Q: What are the two sequences?

A: The target is a calcium-binding protein from Bacillaceae, possibly just one domain of it: MLNITKDLTDEFDIGRNWISIIQESVTFPFKAEVGDWQEWGSPVQEGDQVKVHRIDDFYDNLYGLIVNTRLGRKKYHLPLVDLEPIDLSKEQAAVIDDYKVWFSNR

The starting binder is a 117-residue nanobody, numbered sequentially rather than by an antibody scheme: EVQLVESGGGLVQPGGSLRLSCAASGGTISNSDIGWFRQAPGKEREFVAAINLILSYIAYADSVKGRFTISADNSKNTAYLQMNSLKPEDTAVYYCAKQTSRNSADWGQGTLVTVSS

This is the structural model for those sequences.
């Protein structure tokens, strides 16, 4: 269980720990579907299926963890919270879900 | 809440150019879409351009592609809209906005651009 804190410094530390946890626990690449959160200029649409190749070594306080993905030949940086894994084991998908719950309550 | 102040609007002849600025305070422009919208009298507000520095993309409305360029300078916490080859139909109040959620944004007060002979 990650330690939850309200301090911005602690939030970034916890966010970076999630990078390590996910890299160690989740098989890359994996397939995911883009959810219903979309930025005005987003190059992807709800329902697009992407292949998630890796996590950036960076935590953002608005987007959280950012992953490098492919949609066909094109590469996109997308927030992990906006993606629903399709082809991970139940245990691996639960790690992603635990991250999303933490990020939602951070 | 990020406060946004637009500047650079004015009167310009067709074919001319203007550069709009959007200075932000109380937050960074680097971690969400920051964009430009415009509203002509009697019309709905419409998307013009957006940039996202974290997710590394730029988008334009079809009506402005090739004529307008959005950019941002993190060191000045400011976004810009370079508008070239202006047409009378570009006449509008231009708004800077920073997206805070799917349906929410912080908005500037707008700057008027008039393209007229």
């Amino acid at each position: 269980m990650l330690n939850i804190t309200k301090d911005l410094t602690d939030e970034f530390d916890i966010g970076r720990n999630w990078i390590s946890i996910i890299q160690e626990s989740v098989t890359f690449p994996f397939k995911a579907e883009v959810g219903d959160w979309q930025e005005w200029g987003s190059p992807v649409q709800e329902g697009d299926q992407v292949k998630v190749h890796r996590i950036d070594d960076f935590y953002d306080n608005l987007y959280g963890l950012i992953v490098n993905t492919r949609l066909g030949r094109k590469k996109y940086h997308l927030p992990l919270v906006d993606l629903e894994p399709i082809d991970l084991s139940k245990e691996q998908a639960a790690v992603i879900d635990d991250y999303k719950v933490w990020f939602s309550n951070r | 809440e990020v406060q946004l102040v637009e500047s650079g609007g004015g009167l310009v002849q067709p074919g001319g150019s203007l550069r709009l600025s959007c200075a932000a305070s109380g937050g960074t422009i680097s971690n969400s879409d920051i964009g430009w919208f415009r509203q002509a009298p009697g019309k709905e507000r419409e998307f013009v351009a957006a940039i996202n520095l974290i997710l590394s993309y730029i988008a334009y409305a079809d009506s402005v592609k090739g004529r307008f360029t959005i950019s941002a300078d993190n060191s000045k916490n400011t976004a810009y809209l370079q508008m070239n080859s202006l047409k009378p139909e570009d006449t509008a109040v231009y708004y800077c906005a920073k997206q805070t959620s799917r349906n929410s944004a912080d908005w500037g007060q707008g700057t008027l651009v008039t393209v007229s002979s």

All structures and binding effects here are inferred by computation, not observed.

Q: Where does the nanobody sit?

A: It surrounds the target's W40, an exposed loop residue, with F37 and F47 from its framework, D33 from CDR1, and A97, Q99 and A105 from CDR3. Its CDR2 reaches the target's G41 to P43 and a largely hydrophobic patch that includes Y63, I66 and P79.

Q: What does Y57S do? In CDR2, Y57 lies against the target's G41, S42 and P43.

A: The variant ranks lower. Serine reaches only P43, and although the binder's R102 gains a salt bridge to target E39, that apparently cannot replace the ring's broad contact.

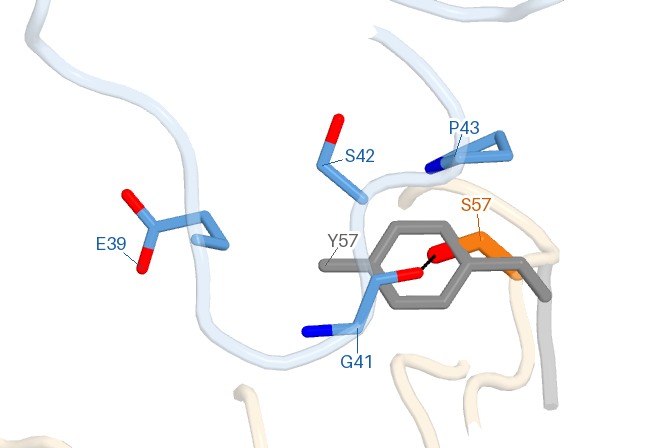
Y57S near target E39 and G41 to P43, with the old side chain gray, the new one orange and target residues blue. Throughout, dashed lines are the polar contacts of just the one model drawn; the text counts only contacts that most of the models share.

Q: What about A105L, where alanine touches target W40?

A: The ranking is essentially unchanged. Leucine still touches W40. The binder's R102 gains contact with target L62 and Y63, while its D33 loses hydrogen bonds to the target backbone, so gains and losses may cancel.

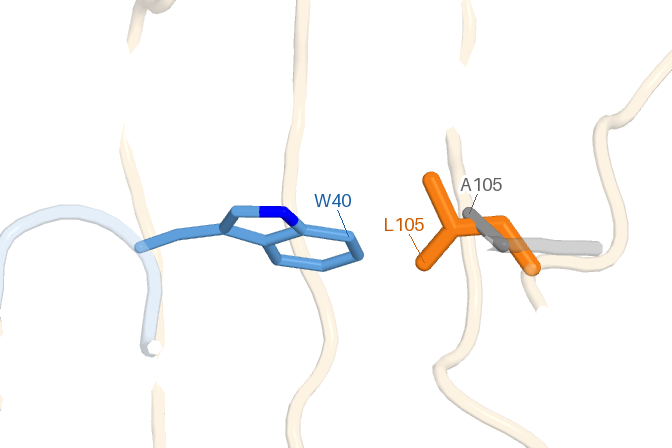
A105L beside target W40.

Q: In CDR2, N52 hydrogen-bonds to target Y63. How does N52W fare?

A: It is computed to be unfavorable. Tryptophan meets target E39 and W40, and the binder's D33 trades its hold on W40 and G41 for Y63. The bulky ring probably crowds its neighbor out of place.

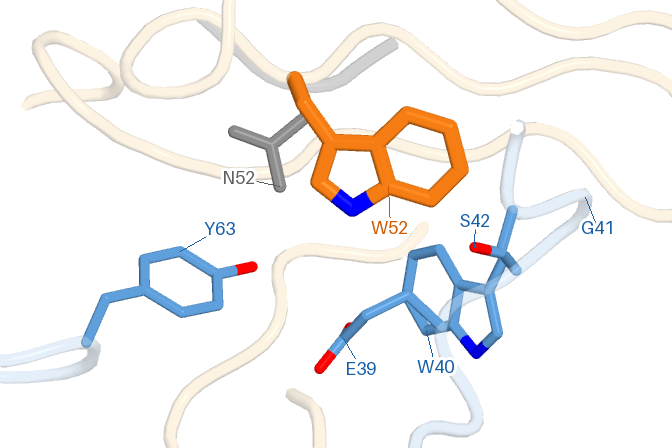
N52W with target E39 to S42 and Y63.

Q: And T100D, at a CDR3 threonine that only grazes target W37 and L62?

A: It ranks about level with the starting design. Aspartate makes no lasting contact, suggesting that this position contributes little.

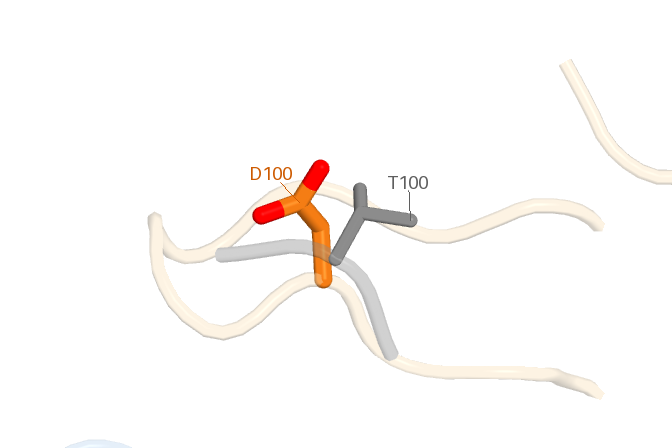
T100D, with no target residue near enough to draw.

Q: L55 in CDR2 nestles among the target's Y63, I66, H77, L78 and P79. What happens with L55M?

A: This variant ranks lower. Methionine keeps Y63 and P79 and adds E39, but loses the other three. Branched leucine seems to fit the patch better than a flexible, unbranched chain.

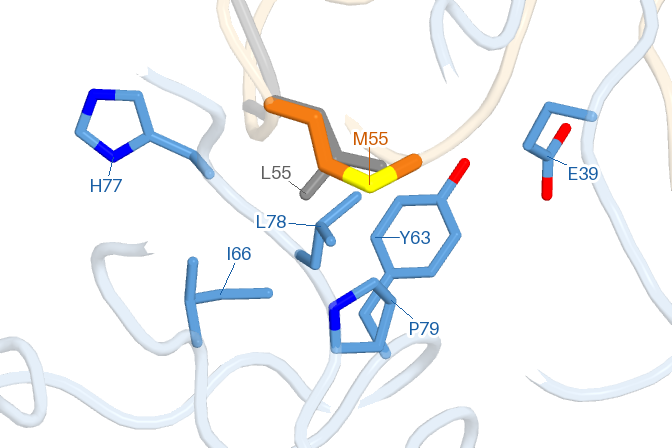
L55M with target E39, Y63, I66 and H77 to P79.

Q: How does Y57I compare with the tyrosine lying along target G41 to P43?

A: The mutation is computed to be unfavorable. Isoleucine touches only P43, and the binder's D33 loses its hydrogen bond to the backbone of target G41. Hydrophobicity alone does not appear to substitute for the flat ring.

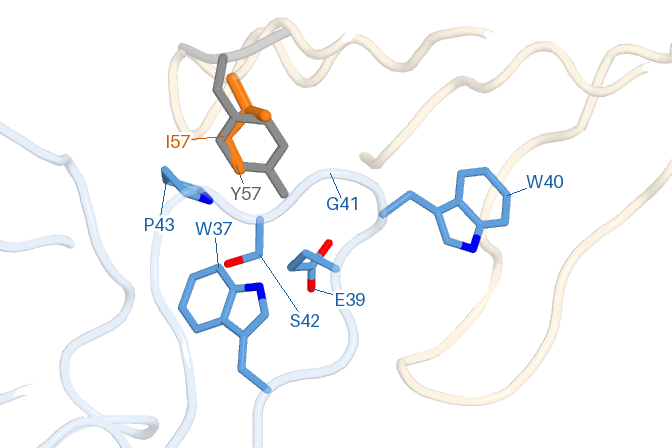
Y57I with target W37 and E39 to P43.

Q: Consider S32I/Q99I/S101Y/A105F. S32 brushes target L62 and Y63, Q99 contacts E39 and W40 and bonds to W40's backbone, S101 touches W37, and A105 touches W40.

A: Together they rank lower. The binder's I32 and Y101 find no steady partner, I99 only skims target E39, and F105 stays on W40. Both Q99 and D33 forfeit their hydrogen bonds to the target backbone, a plausible cost, though no single mutation can be blamed.

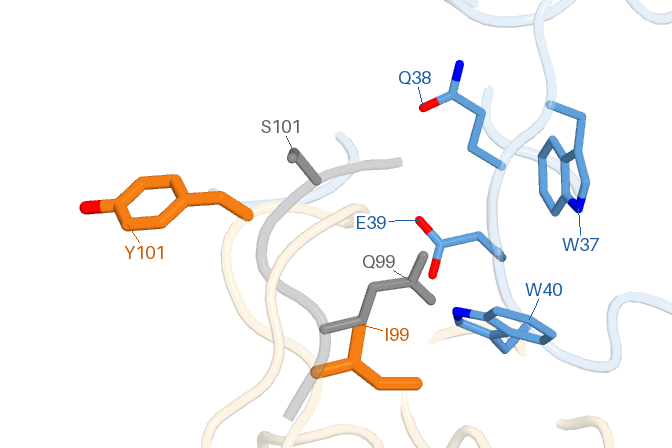
Q99I and S101Y with target W37 to W40.

Q: What of S56R, at a CDR2 serine in faint contact with target H77?

A: It ranks higher and becomes the current lead. Arginine rests against H77, and the binder's Y57 gains a hydrogen bond to the backbone of target W40, although D33 loses one to G41. The longer reach probably helps, as may a positive charge near the target's D56.

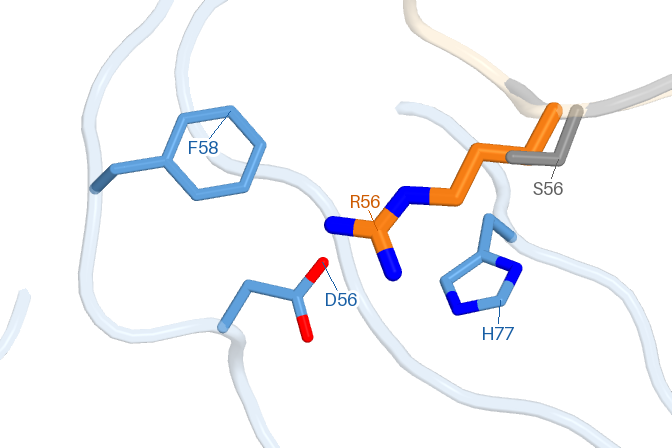
S56R with target D56, F58 and H77.

Q: In this lead, Y57 bonds to the backbone of target W40 and touches S42 and P43. What does Y57S do here?

A: It ranks below the current lead. Serine retains only P43. The binder's R56 adds a hydrogen bond to target H77, seemingly too little to offset the tyrosine's lost contacts.

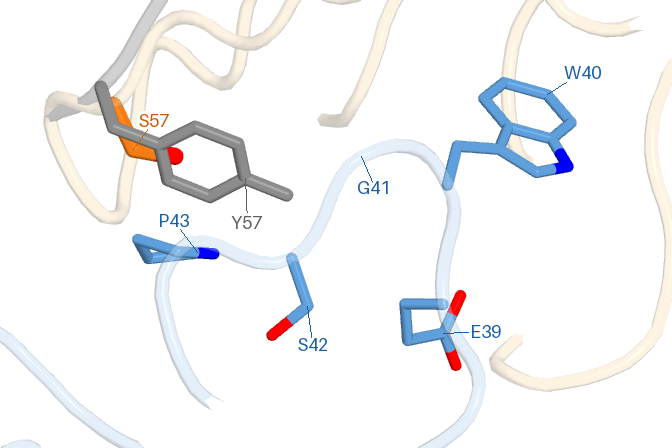
Y57S with target E39 to P43.

Q: D33 touches target W40 and bonds to its backbone, with target E39 close by. How does D33Q fare?

A: The mutation is computed to be favorable and joins S56R in the current lead. Glutamine keeps both interactions with W40 and hydrogen-bonds to E39. The likely gain comes from replacing repulsion between two acids with an amide that can donate a hydrogen bond.

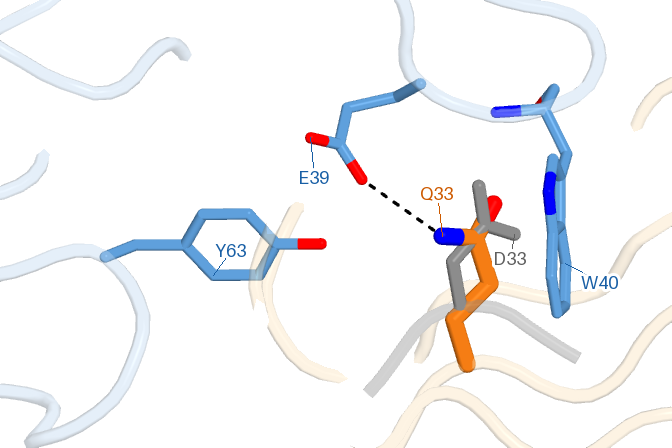
D33Q with target E39, W40 and Y63.

Q: Take Y57S/Q99E/N103R/A105D. Y57 holds the target's W40 backbone, S42 and P43. Q99 bonds to E39 and Y63 and touches W40 and L62, N103 has no regular partner, and A105 touches W40.

A: The combination ranks higher, and all four enter the current lead. The binder's S57 now hydrogen-bonds to target E39, as does N52, while E99 bonds to W37 and Y63. R103 forms a salt bridge with target D36 and leans on W37, and D105 stays against W40.

Y57S was unfavorable alone, so either this rearranged polar network suits it or the other mutations outweigh its cost. Their separate contributions are unknown.

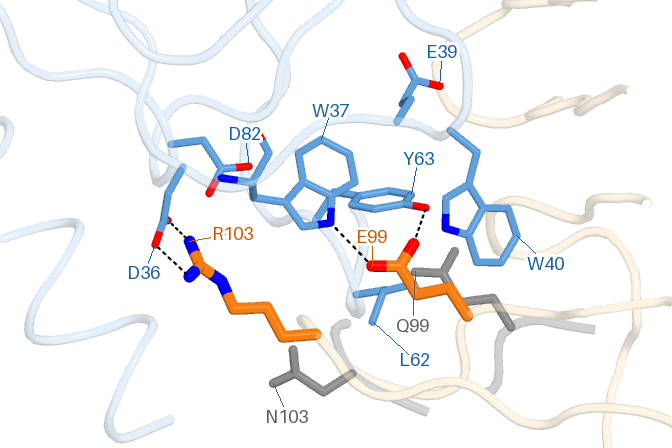
Q99E and N103R with target D36, W37, E39, W40, L62, Y63 and D82.

Q: R102 in CDR3 now lies against target W37, L62 and Y63 and forms a salt bridge with D82. What about R102G?

A: The variant ranks lower. Glycine holds none of these contacts, and the bridge from the binder's R103 to target D36 also disappears. Arginine probably both grips the target and steadies its own loop, which glycine would loosen.

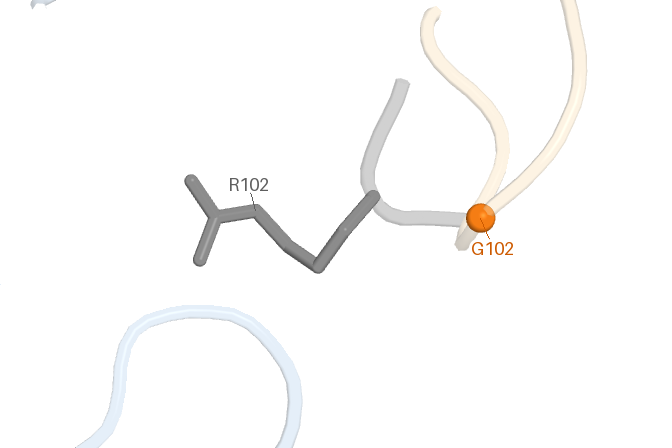
R102G, with the earlier binder overlaid on the new pose and no target residue near enough to draw.

Q: And N52T, with N52 hydrogen-bonded to target E39 and Y63?

A: The computed effect is unfavorable. Threonine touches Y63 but makes neither bond, and the binder's L55 loses contact with Y63. Since tryptophan also ranked lower, this position seems to need asparagine's particular size and polar groups.

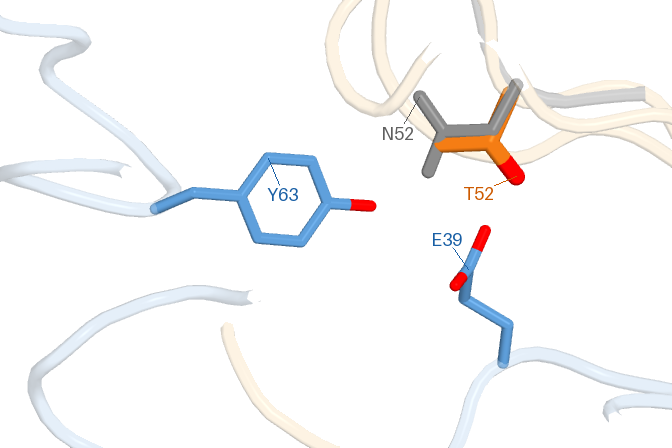
N52T with target E39 and Y63.

Q: L55 now contacts target W37, E39, Y63, I66 and P79. What does L55Q do?

A: It ranks far lower. Glutamine bonds to the backbone of target H77, but keeps only P79 of the old contacts. One hydrogen bond is probably poor compensation for leucine's hydrophobic fit.

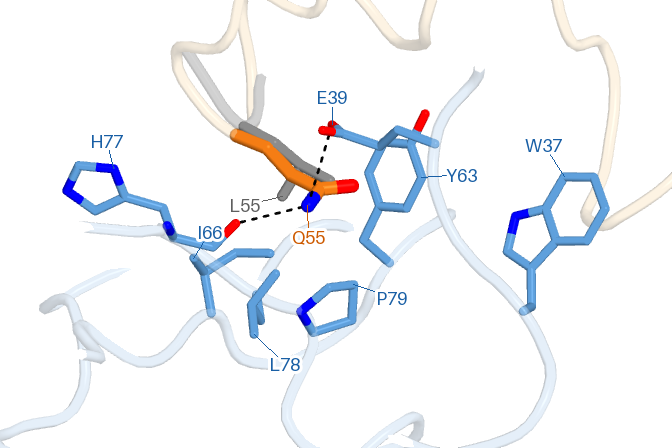
L55Q with target W37, E39, Y63, I66 and H77 to P79.

Q: How about N52F/R56S/A59S/E99I? N52 bonds to target E39 and Y63, R56 pairs with target D56 and bonds to H77, A59 touches G41, and E99 bonds to W37 and Y63.

A: This set is computed to be strongly unfavorable. The variant cannot be placed reliably on the target, so its contacts explain nothing. Removing three polar anchors at once is a plausible cause.

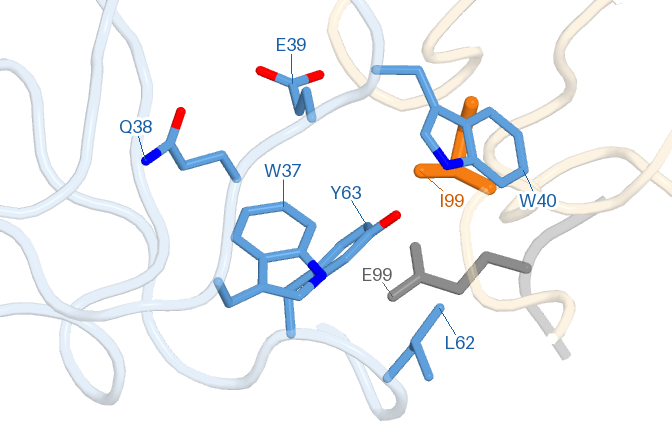
E99I with target W37 to W40, L62 and Y63, the variant overlaid on the earlier design's pose.

Q: What happens with N31S/R56H/S57D/R103Q? N31 grazes target L62 and Y63, R56 holds target D56 and H77, S57 bonds to E39, and R103 pairs with D36 and touches W37.

A: It ranks below the current lead. The binder's S31 brushes target L62, H56 merely rests on H77, and Q103 loses steady contact. Both salt bridges are gone, and D57 puts a negative charge beside target E39. These electrostatic changes probably share the cost.

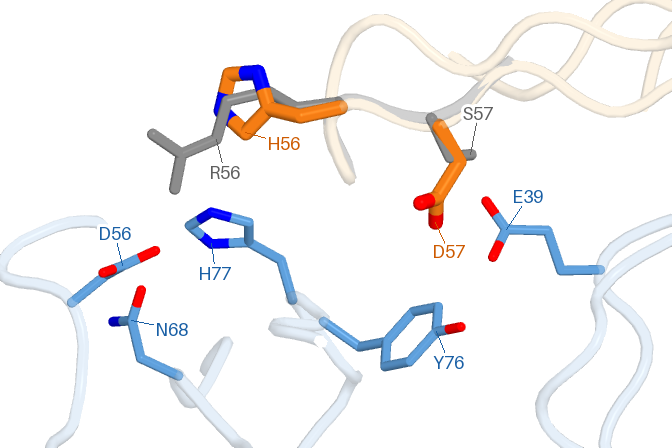
R56H and S57D with target E39, D56, N68, Y76 and H77.

Q: And Q33F/N52F/L55F/R102G? Q33 engages target E39, W40 and Y63, N52 bonds to E39 and Y63, L55 fills the patch around I66, and R102 spans W37, L62, Y63 and D82.

A: The variant ranks far lower, with no dependable binding arrangement predicted. R102G was already unfavorable alone, and three added rings may crowd the site while removing hydrogen bonds, but their effects cannot be separated.

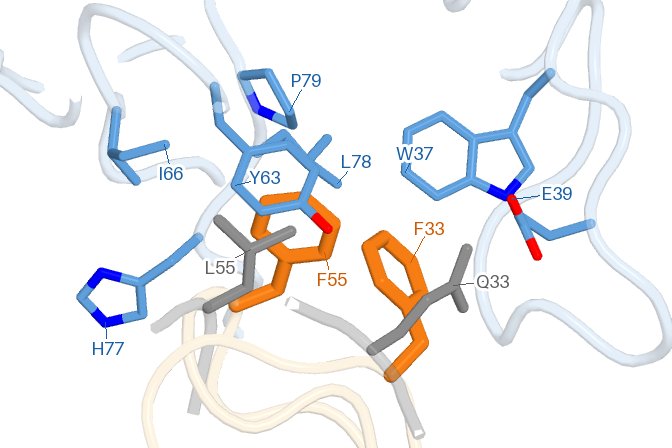
L55F and Q33F with target W37, E39, Y63, I66 and H77 to P79.

Q: Which design is best overall?

A: The one carrying D33Q/S56R/Y57S/Q99E/N103R/A105D. It ranks far higher than the start, and its interface is predicted with confidence: EVQLVESGGGLVQPGGSLRLSCAASGGTISNSQIGWFRQAPGKEREFVAAINLILRSIAYADSVKGRFTISADNSKNTAYLQMNSLKPEDTAVYYCAKETSRRSDDWGQGTLVTVSS

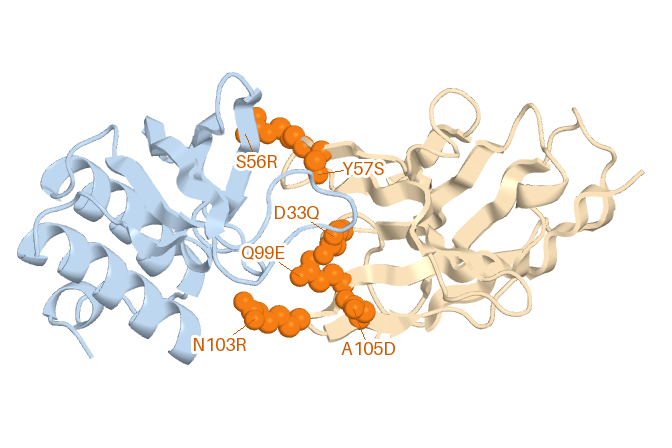
The whole final complex, with the target pale blue, the binder pale orange and side chains that differ from the start as orange spheres.

Q: What does this target want from a binder?

A: The predictions favor a cradle for target W40, formed by the binder's Q33, F37, F47, A50, A97 and D105, and leucine at binder position 55 for the patch around target Y63, I66 and P79. Near target E39 they favor neutral hydrogen-bonding groups, notably Q33 and N52, with the binder's E99 bonding to W37 and Y63. Arginines at binder positions 56, 102 and 103 pair with the target's D56, D82 and D36, respectively.

Binder position 57 depends on context: tyrosine is preferred among single changes, and serine ranks higher only alongside the mutations at 99, 103 and 105. Positions 100 and 105 appear more tolerant. The predictions argue against acids at binder positions 33 and 57 beside target E39, bulky rings at 52, a polar or unbranched replacement for L55, and removing the arginines that meet this acidic surface.